# Nanobody interface design against a PadR domain-containing protein

The target was the transcription regulator PadR N-terminal domain-containing protein from a Planctomycetota bacterium.

Target sequence: MNLQPLVLALLEGGPLYGYLIAQRARKKAGLKWEEGTLYPLLHKMERGGLVRSEWREAPGERRRKYYALTRSGHAALAGARTDWREQVKAVSRILLGGRHADAR

Starting nanobody, numbered sequentially along the chain: QVQLQESGGGSVQAGGSLRLSCVASGSISRIRATDWYRQAPGKQRELVAGIDSDGRKMYGDFVKGRFTISRDNAKNTVYLQMDSLKPEDTAVYYCAAIVLGRFYLLNDYWGHGTQVTVSS

Co-folded model of the target and the binder:
């Protein structure tokens, strides 16, 4: 299961640190992402140029590593959405419309 | 889509040096990072060194200081210079690449590996 598109989508609205990425995945879709899964993926995505990270510190707050989409990350998200729409369309033609009613 | 070929392995005595080469071919403009891993018999594969498209380098905790990763873009080759070799460096060394694939998602490609043997 490729989680890259989901991480990209969660970052579309702006930079987030890893805990918030995981929290939003759970809140939006009930997905439970362990640190041992999410952080290696974020590292790979940064090395691949889809995200970049920056340490940020608010006054009185712990230092946290924020991740943001790069230009390539935005392109990857757009491509992933296109691919998903085509898959859903193709599968739905067979799974939901397989009676041949619209092919006649 | 990307092929990786390692070379430069062989046998050396402890304290010696080797330089490994990883030559990339195919869709090389899509490579985002190139890494060296190693695997000794009975052990898990572990990161040795990596270099990304911006030239940033990283090293595994066990080999930092003795090995140097570098890249020659004209030859599509990533090198691992291994100095002060020890018997515990004996392993098969693999080149791996993080490649921007179809739909702009990242895929991993692996070479076949090259044997490094360090005798005491």
């Amino acid at each position: 299961m490729n989680l890259q598109p989901l991480v990209l989508a969660l970052l579309e609205g702006g930079p987030l640190y890893g805990y918030l990425i995981a929290q939003r995945a759970r809140k939006k879709a009930g997905l439970k992402w362990e640190e041992g899964t999410l952080y290696p993926l974020l590292h790979k995505m940064e090395r691949g140029g889809l995200v970049r990270s920056e340490w940020r510190e608010a006054p009185g707050e712990r230092r946290r590593k924020y991740y943001a989409l790069t230009r390539s990350g935005h392109a990857a998200l757009a491509g992933a959405r296109t691919d998903w729409r085509e898959q859903v369309k193709a599968v739905s033609r067979i799974l939901l419309g397989g009676r041949h009613a619209d092919a006649r | 889509q990307v092929q990786l070929q390692e070379s430069g392995g062989g046998s050396v005595q402890a304290g010696g040096s080797l330089r490994l080469s990883c030559v990339a071919s195919g869709s090389i403009s899509r490579i985002r990072a190139t890494d060296w891993y190693r695997q000794a018999p009975g052990k898990q594969r572990e990161l040795v060194a990596g270099i990304d498209s911006d030239g940033r380098k990283m090293y595994g905790d066990f080999v930092k200081g003795r090995f140097t990763i570098s890249r020659d873009n004209a030859k599509n080759t990533v090198y691992l210079q291994m100095d002060s070799l020890k018997p515990e460096d004996t392993a098969v060394y693999y080149c791996a690449a993080i490649v921007l694939g179809r739909f702009y998602l990242l895929n991993d490609y692996w070479g076949h590996g090259t044997q490094v043997t360090v005798s005491s």

All structures and outcomes described here were computed, and none was measured in an experiment.

## CDR3 and the neighbouring loops

The first design, Phe103Leu/Tyr104Leu in the nanobody's CDR3, ranked far higher than the starting sequence and became the reference. Phe103 had rested against target Gly79 and Asp83, whereas Leu103 only grazed Ala76 and Asp83. Leu104 kept the tyrosine's contacts with target Ala75 and Ala76. Elsewhere, binder Asp52 gained a salt bridge to target Arg47, while binder Ala33 lost its packing there. Smaller side chains may have suited this helical surface of alanine and glycine, although neither replacement could be credited alone.

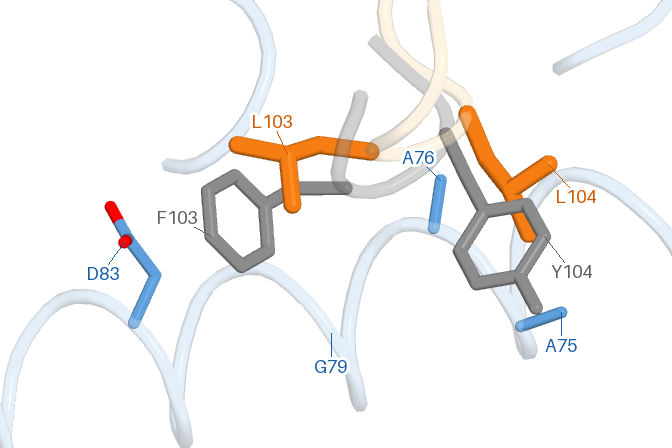
Phe103Leu/Tyr104Leu beside target Ala75, Ala76, Gly79 and Asp83, with old side chains in gray, new ones in orange and target residues in blue. Here and below, any dashes link polar atoms that lie close in one sampled model; some don't hold up in repeat predictions, and the text doesn't count them.

Arg32Ile/Leu105Ile ranked far lower than the new reference and could not be placed reliably on the target. Arg32, in CDR1, had lain against target Gly48, and Leu105, in CDR3, against Gln4 and Pro5. Isoleucine lacks arginine's reach and branches closer to the backbone than leucine, so either fit could have suffered.

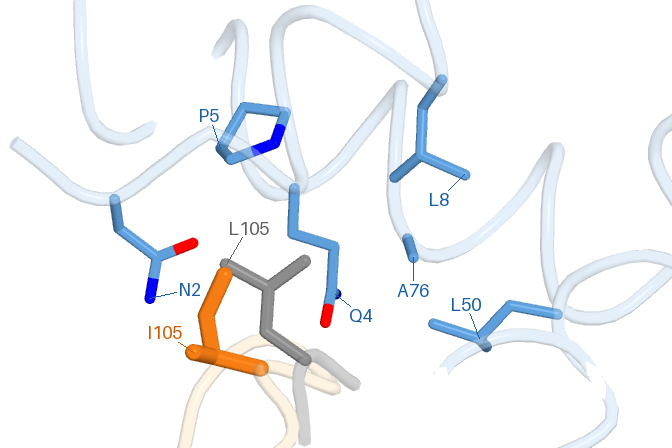
Leu105Ile near target Asn2, Gln4, Pro5 and Leu8.

Ile51Gln/Leu103Met left predicted affinity about the same, and the reference was kept. In CDR2, Gln51 was as peripheral to target Arg47 as the isoleucine had been. The flexible Met103 reached target Gly79 and Asp83, much as the original phenylalanine had, but this fuller contact brought no net benefit.

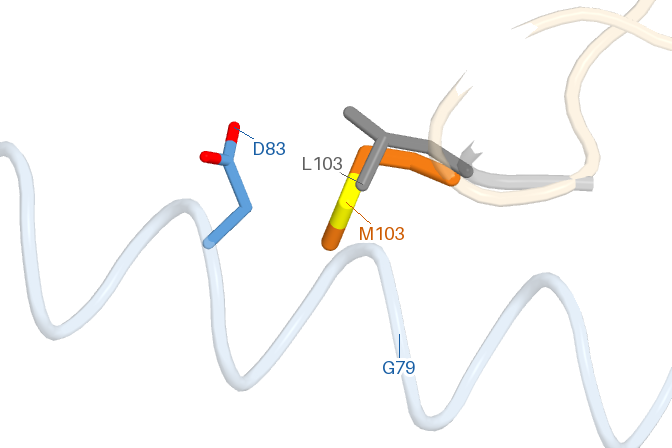
Leu103Met beside target Gly79 and Asp83.

With Ile51Thr/Leu105Arg, predicted affinity was far lower, and no dependable binding arrangement emerged. Position 51 had contributed little and had just accommodated a polar residue. The likelier cause was therefore Arg105, which put a long, charged side chain where leucine had covered target Gln4 and the nonpolar ring of Pro5.

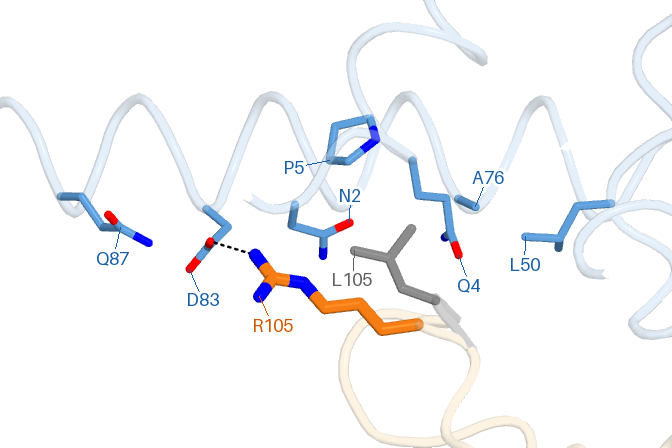
Leu105Arg with target Gln4, Pro5 and the surrounding residues.

Leu104Tyr/Leu105Phe ranked lower than the reference. The restored Tyr104 still met target Ala75 and Ala76 and added a backbone hydrogen bond to Gln4, while Phe105 extended the leucine's contacts with Gln4 and Pro5 to Asn2. Binder Ala33 and Leu103 settled against target Arg47 and Asp83, respectively, but the Asp52 salt bridge disappeared. Adjacent aromatic rings may have shifted the loop unfavourably despite the added contacts.

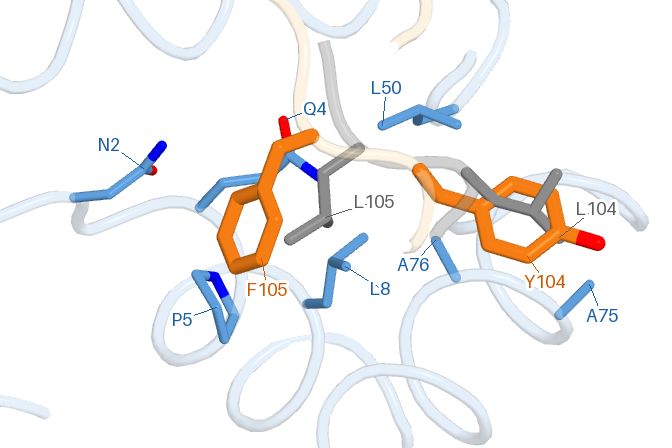
Leu104Tyr/Leu105Phe near target Asn2, Gln4, Pro5, Ala75 and Ala76.

## The surface around target Arg47 and its flanks

Asp52Tyr/Leu106Met ranked far lower, and its position on the target was uncertain. Tyrosine removed the charge with which Asp52 had paired with target Arg47. Leu106, in CDR3, had nestled among target Lys44, Met45, Gly48 and Leu50, with its backbone hydrogen-bonded to Gln4. Methionine is also hydrophobic, but its unbranched shape may have filled that site less well.

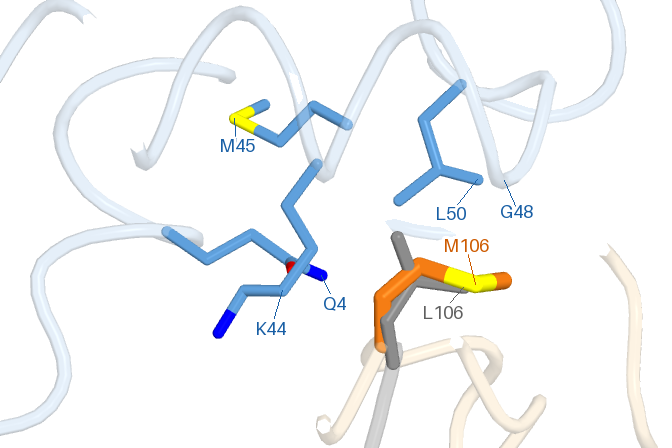
Leu106Met among target Gln4, Lys44, Met45, Gly48 and Leu50.

Predicted affinity was also far lower for Asp35Trp/Leu103Arg, which yielded no trustworthy complex. Asp35, in CDR1, had formed a salt bridge with target Arg47 that a bulky, neutral tryptophan could not reproduce. Arg103 might in principle have paired with target Asp83, which leucine had only brushed. Loss of the Asp35 charge was thus a plausible, though unproven, explanation.

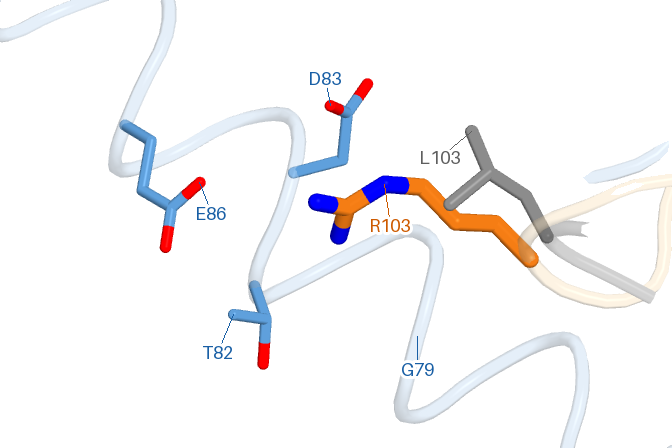
Leu103Arg overlaid on the reference pose, near target Gly79, Thr82, Asp83 and Glu86.

Met58Ile/Leu104Gly ranked higher and became the reference for the designs that followed. Ile58, in CDR2, lay against target Arg47 as methionine had. Gly104 gave up the leucine's packing with target Ala75 and Ala76, retaining only faint contact with Leu50 and Ala76, and the Asp52 salt bridge was lost. The contacts alone did not explain the gain. Glycine may have let CDR3 adopt a more comfortable backbone shape, or the stiffer isoleucine may have steadied the contact with Arg47.

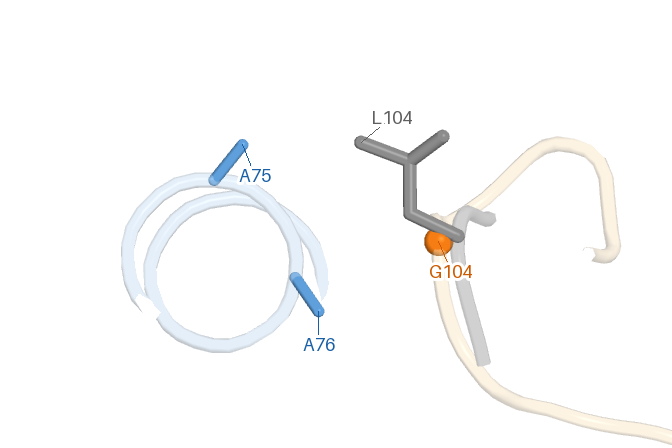
Leu104Gly beside target Ala75 and Ala76.

Ala33Gly/Gly104Asp gave a far lower predicted affinity than this reference. Both positions stayed at the margin, 33 near target Arg47 and 104 near Leu50 and Ala76. Binder Asp52 and Arg102 gained salt bridges to target Arg47 and Asp83, respectively, while Ile58 lost its hold on Arg47. A carboxylate beside a nonpolar patch, or a looser CDR1, may have cost more than the new ion pairs returned.

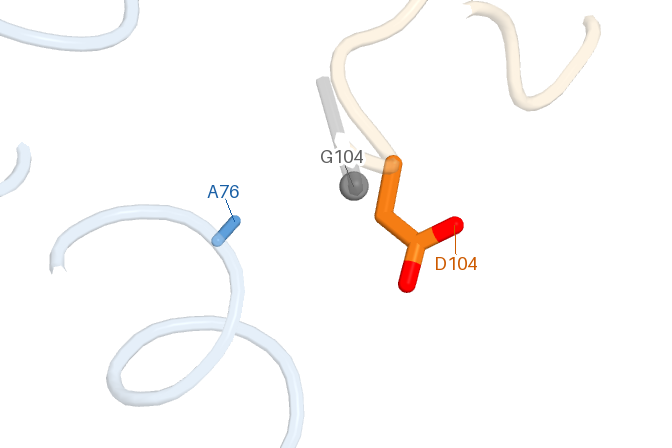
Gly104Asp next to target Ala76.

## CDR1 and CDR2 at target Arg47 and Gly48

Asp52Trp/Leu100Ile ranked level with the reference and was not carried forward. Where Asp52 had scarcely reached target Arg47, tryptophan lay against it and hydrogen-bonded to its backbone. Binder Asp35 also drew closer to Arg47, and framework Tyr37 gained packing and a hydrogen bond with target His43. In CDR3, Ile100 lost the leucine's slight contact with target Leu50. Position 52 could evidently accommodate a large ring, but the pair offered no overall advantage.

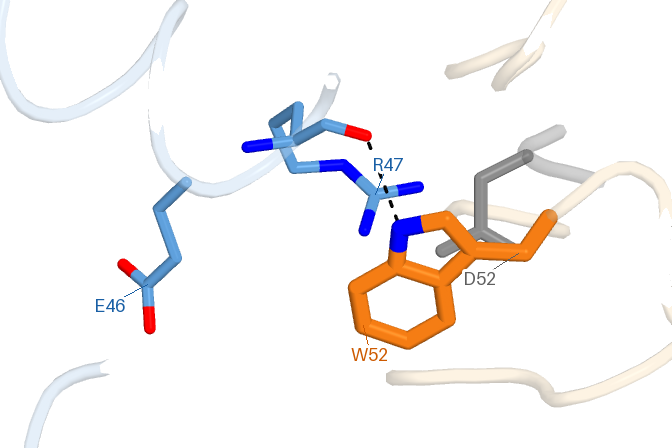
Asp52Trp beside target Glu46 and Arg47.

Arg32Tyr/Ile58Gln ranked far lower, with no reliable placement on the target. In the reference, Arg32 both touched target Gly48 and hydrogen-bonded to its backbone, an arrangement that a rigid, uncharged tyrosine would struggle to copy. Gln58 meanwhile put a polar amide where a hydrophobic side chain had met target Arg47. Either change could have been responsible.

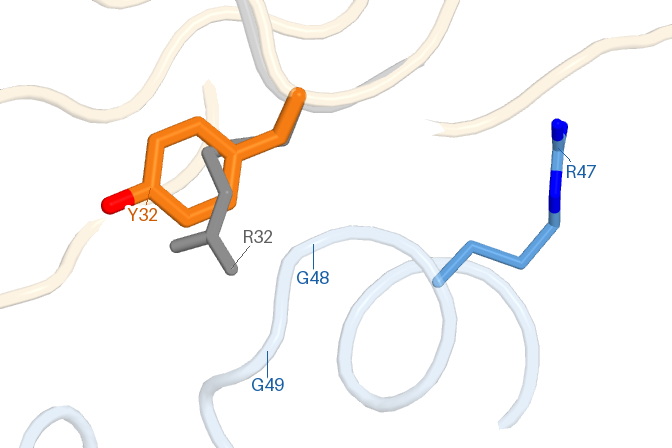
Arg32Tyr superimposed on the reference pose, near target Arg47, Gly48 and Gly49.

For Ala33Ser/Gly50Pro, predicted affinity was lower. Ser33 turned the alanine's marginal contact with target Arg47 into packing and a hydrogen bond, while Pro50, in CDR2, remained as peripheral to Arg47 as glycine. Binder Arg102 paired with target Asp83, but Ile58 again came away from Arg47. Proline restricts the backbone and may have distorted CDR2 enough to outweigh the new bonds.

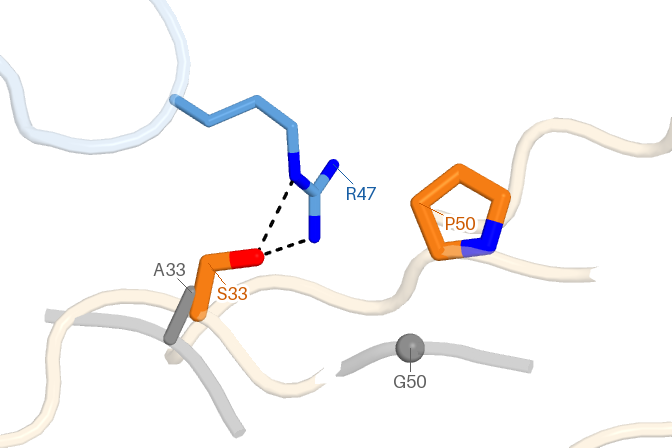
Ala33Ser/Gly50Pro around target Arg47.

Ala33Asp/Ile98Val ranked far lower and gave no credible model of the complex. Ile98, in CDR3, had bridged target Lys44 and Arg47, and the shorter valine may have left a gap. Asp33 offered a charge complementary to Arg47, but might have crowded the binder's other aspartates nearby.

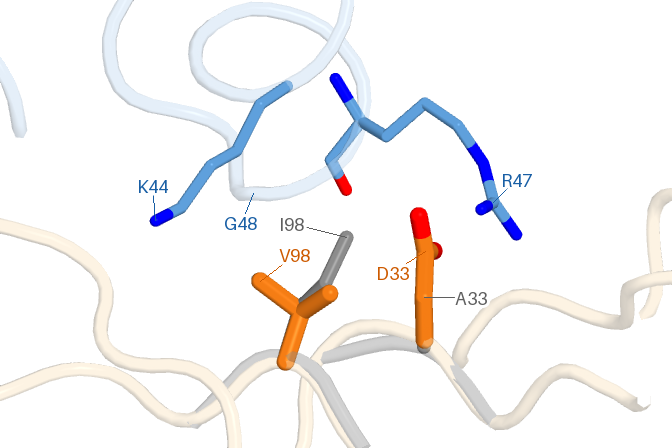
Ala33Asp/Ile98Val laid onto the reference pose, with target Lys44, Arg47 and Gly48.

The ranking was essentially unchanged by Ala33Val/Ile51Tyr, so the reference stood. Val33 made fuller contact with target Arg47 than alanine had, while Tyr51, like isoleucine, hardly reached it. Binder Asp52 regained its salt bridge, and Ser53 formed hydrogen bonds to the Arg47 backbone. Once more, additional interactions around this arginine did not raise predicted affinity.

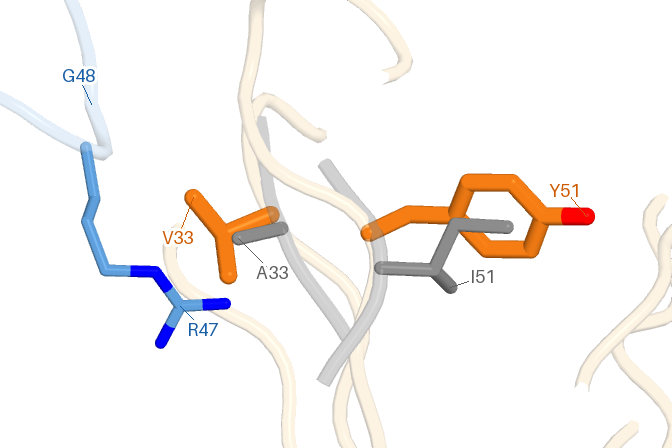
Ala33Val/Ile51Tyr near target Arg47 and Gly48.

## Contacts at target Gln4, Pro5, Lys44 and Arg47

Gly104Lys/Leu105Ile ranked far lower than the reference. Unlike the nearly detached glycine, Lys104 leaned on target Ala76 and made a backbone hydrogen bond to Gln4. Ile105 kept target Pro5 but exchanged the leucine's contact with Gln4 for one with Asn2. Both designs containing Ile105 had now fared poorly, as had both with a charge at 104, so neither replacement could be singled out.

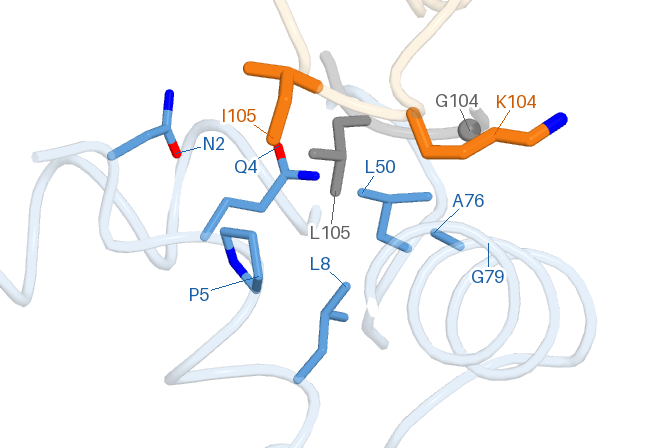
Gly104Lys/Leu105Ile near target Asn2, Gln4, Pro5 and Ala76.

A far lower predicted affinity also followed Asp52Phe/Ile58Leu. Phe52 rested on target Arg47, which aspartate had only skimmed, and Leu58 preserved the isoleucine's contact with the same residue. These contacts did not account for the decline. Phenylalanine cannot donate the hydrogen bond seen with Trp52, and branching at 58 may have mattered, but both explanations remained conjectures.

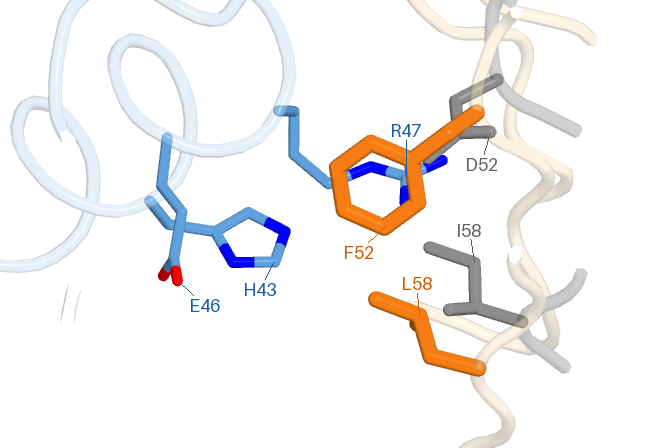
Asp52Phe/Ile58Leu beside target His43, Glu46 and Arg47.

Leu106Lys/Asp108Trp ranked far lower, and its binding mode could not be established. Lys106 brought a positive charge to the site that leucine had filled between target Lys44, Met45, Gly48 and Leu50. Trp108 simultaneously removed the CDR3 aspartate that had formed a salt bridge with Lys44. Together they probably made the loop a poor electrostatic match for this basic helix.

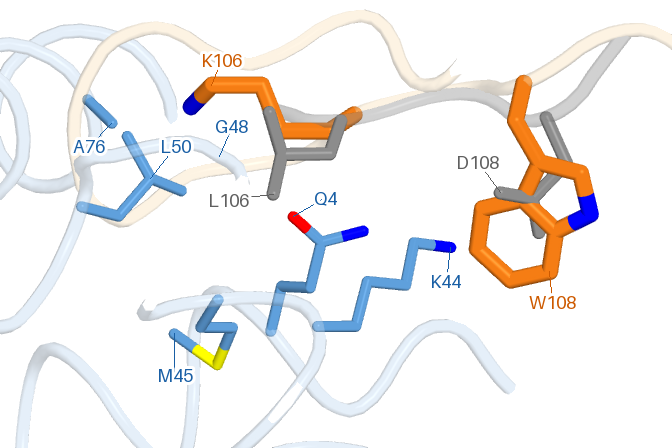
Leu106Lys/Asp108Trp overlaid on the reference pose, with target Gln4, Lys44, Met45, Gly48 and Leu50.

With Leu105Thr/Leu106Gly, predicted affinity was far lower and the nanobody found no well-defined position. Threonine offered less nonpolar surface to target Gln4 and Pro5, and glycine left no side chain to meet Lys44, Met45, Gly48 and Leu50. Glycine could in principle have kept the backbone hydrogen bond to Gln4, which suggested that the leucine side chains themselves were important.

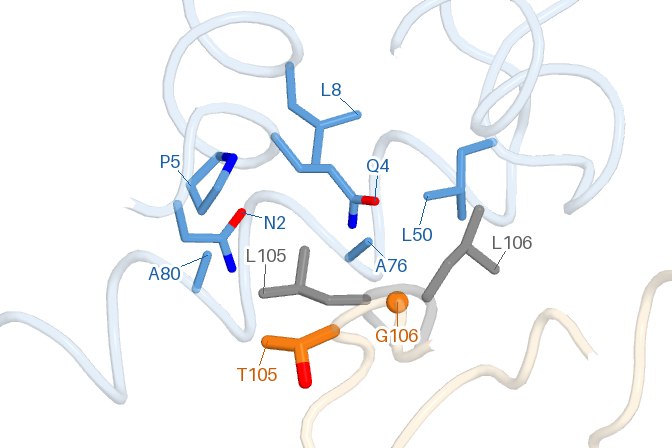
Leu105Thr/Leu106Gly near target Gln4, Pro5, Leu8 and Leu50.

## What the target favoured

The best design overall was the reference established by Met58Ile/Leu104Gly. It differed from the starting nanobody by Met58Ile/Phe103Leu/Tyr104Gly, ranked far higher, and had a confidently predicted interface.

Its sequence was: QVQLQESGGGSVQAGGSLRLSCVASGSISRIRATDWYRQAPGKQRELVAGIDSDGRKIYGDFVKGRFTISRDNAKNTVYLQMDSLKPEDTAVYYCAAIVLGRLGLLNDYWGHGTQVTVSS

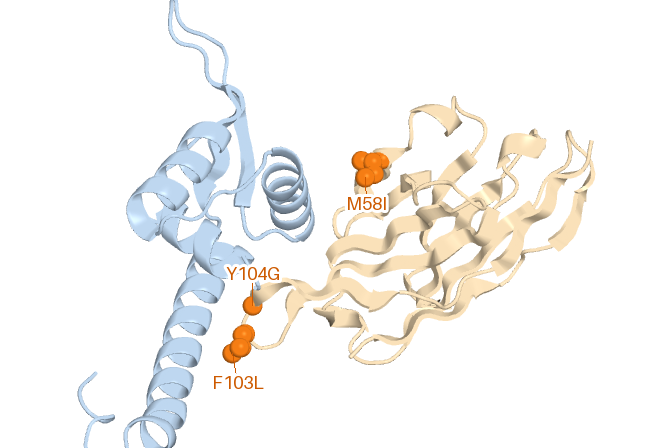
The whole final complex, with the target in pale blue, the nanobody in pale orange and the side chains that differ from the start as orange spheres.

The predictions favoured a pair of leucines in CDR3, with Leu105 against target Gln4 and Pro5, and Leu106 among Lys44, Met45, Gly48 and Leu50, its backbone bonded to Gln4. Every design that altered either leucine ranked lower, even when the substitute was hydrophobic. Because replacements always came in pairs, this and the other preferences were inferences from patterns.

On the target's basic helix, the predictions favoured binder Asp35 and Asp108 as salt-bridge partners for Arg47 and Lys44. Hydrophobic Ile98 lay against both of these target residues, Ile58 supported Arg47, and Arg32 reached the backbone of Gly48. Beside target Ala76 and Asp83, modest bulk was preferred, with leucine or methionine at binder position 103 and glycine at 104. Positions 33, 51 and 52 tolerated some larger residues without gain.

The changes to avoid, on this computed evidence, were charges at binder positions 103 to 106, loss of Arg32, Asp35 or Asp108, and shortening of Ile98. Extra hydrogen bonds and salt bridges at the periphery were no dependable route to higher predicted affinity.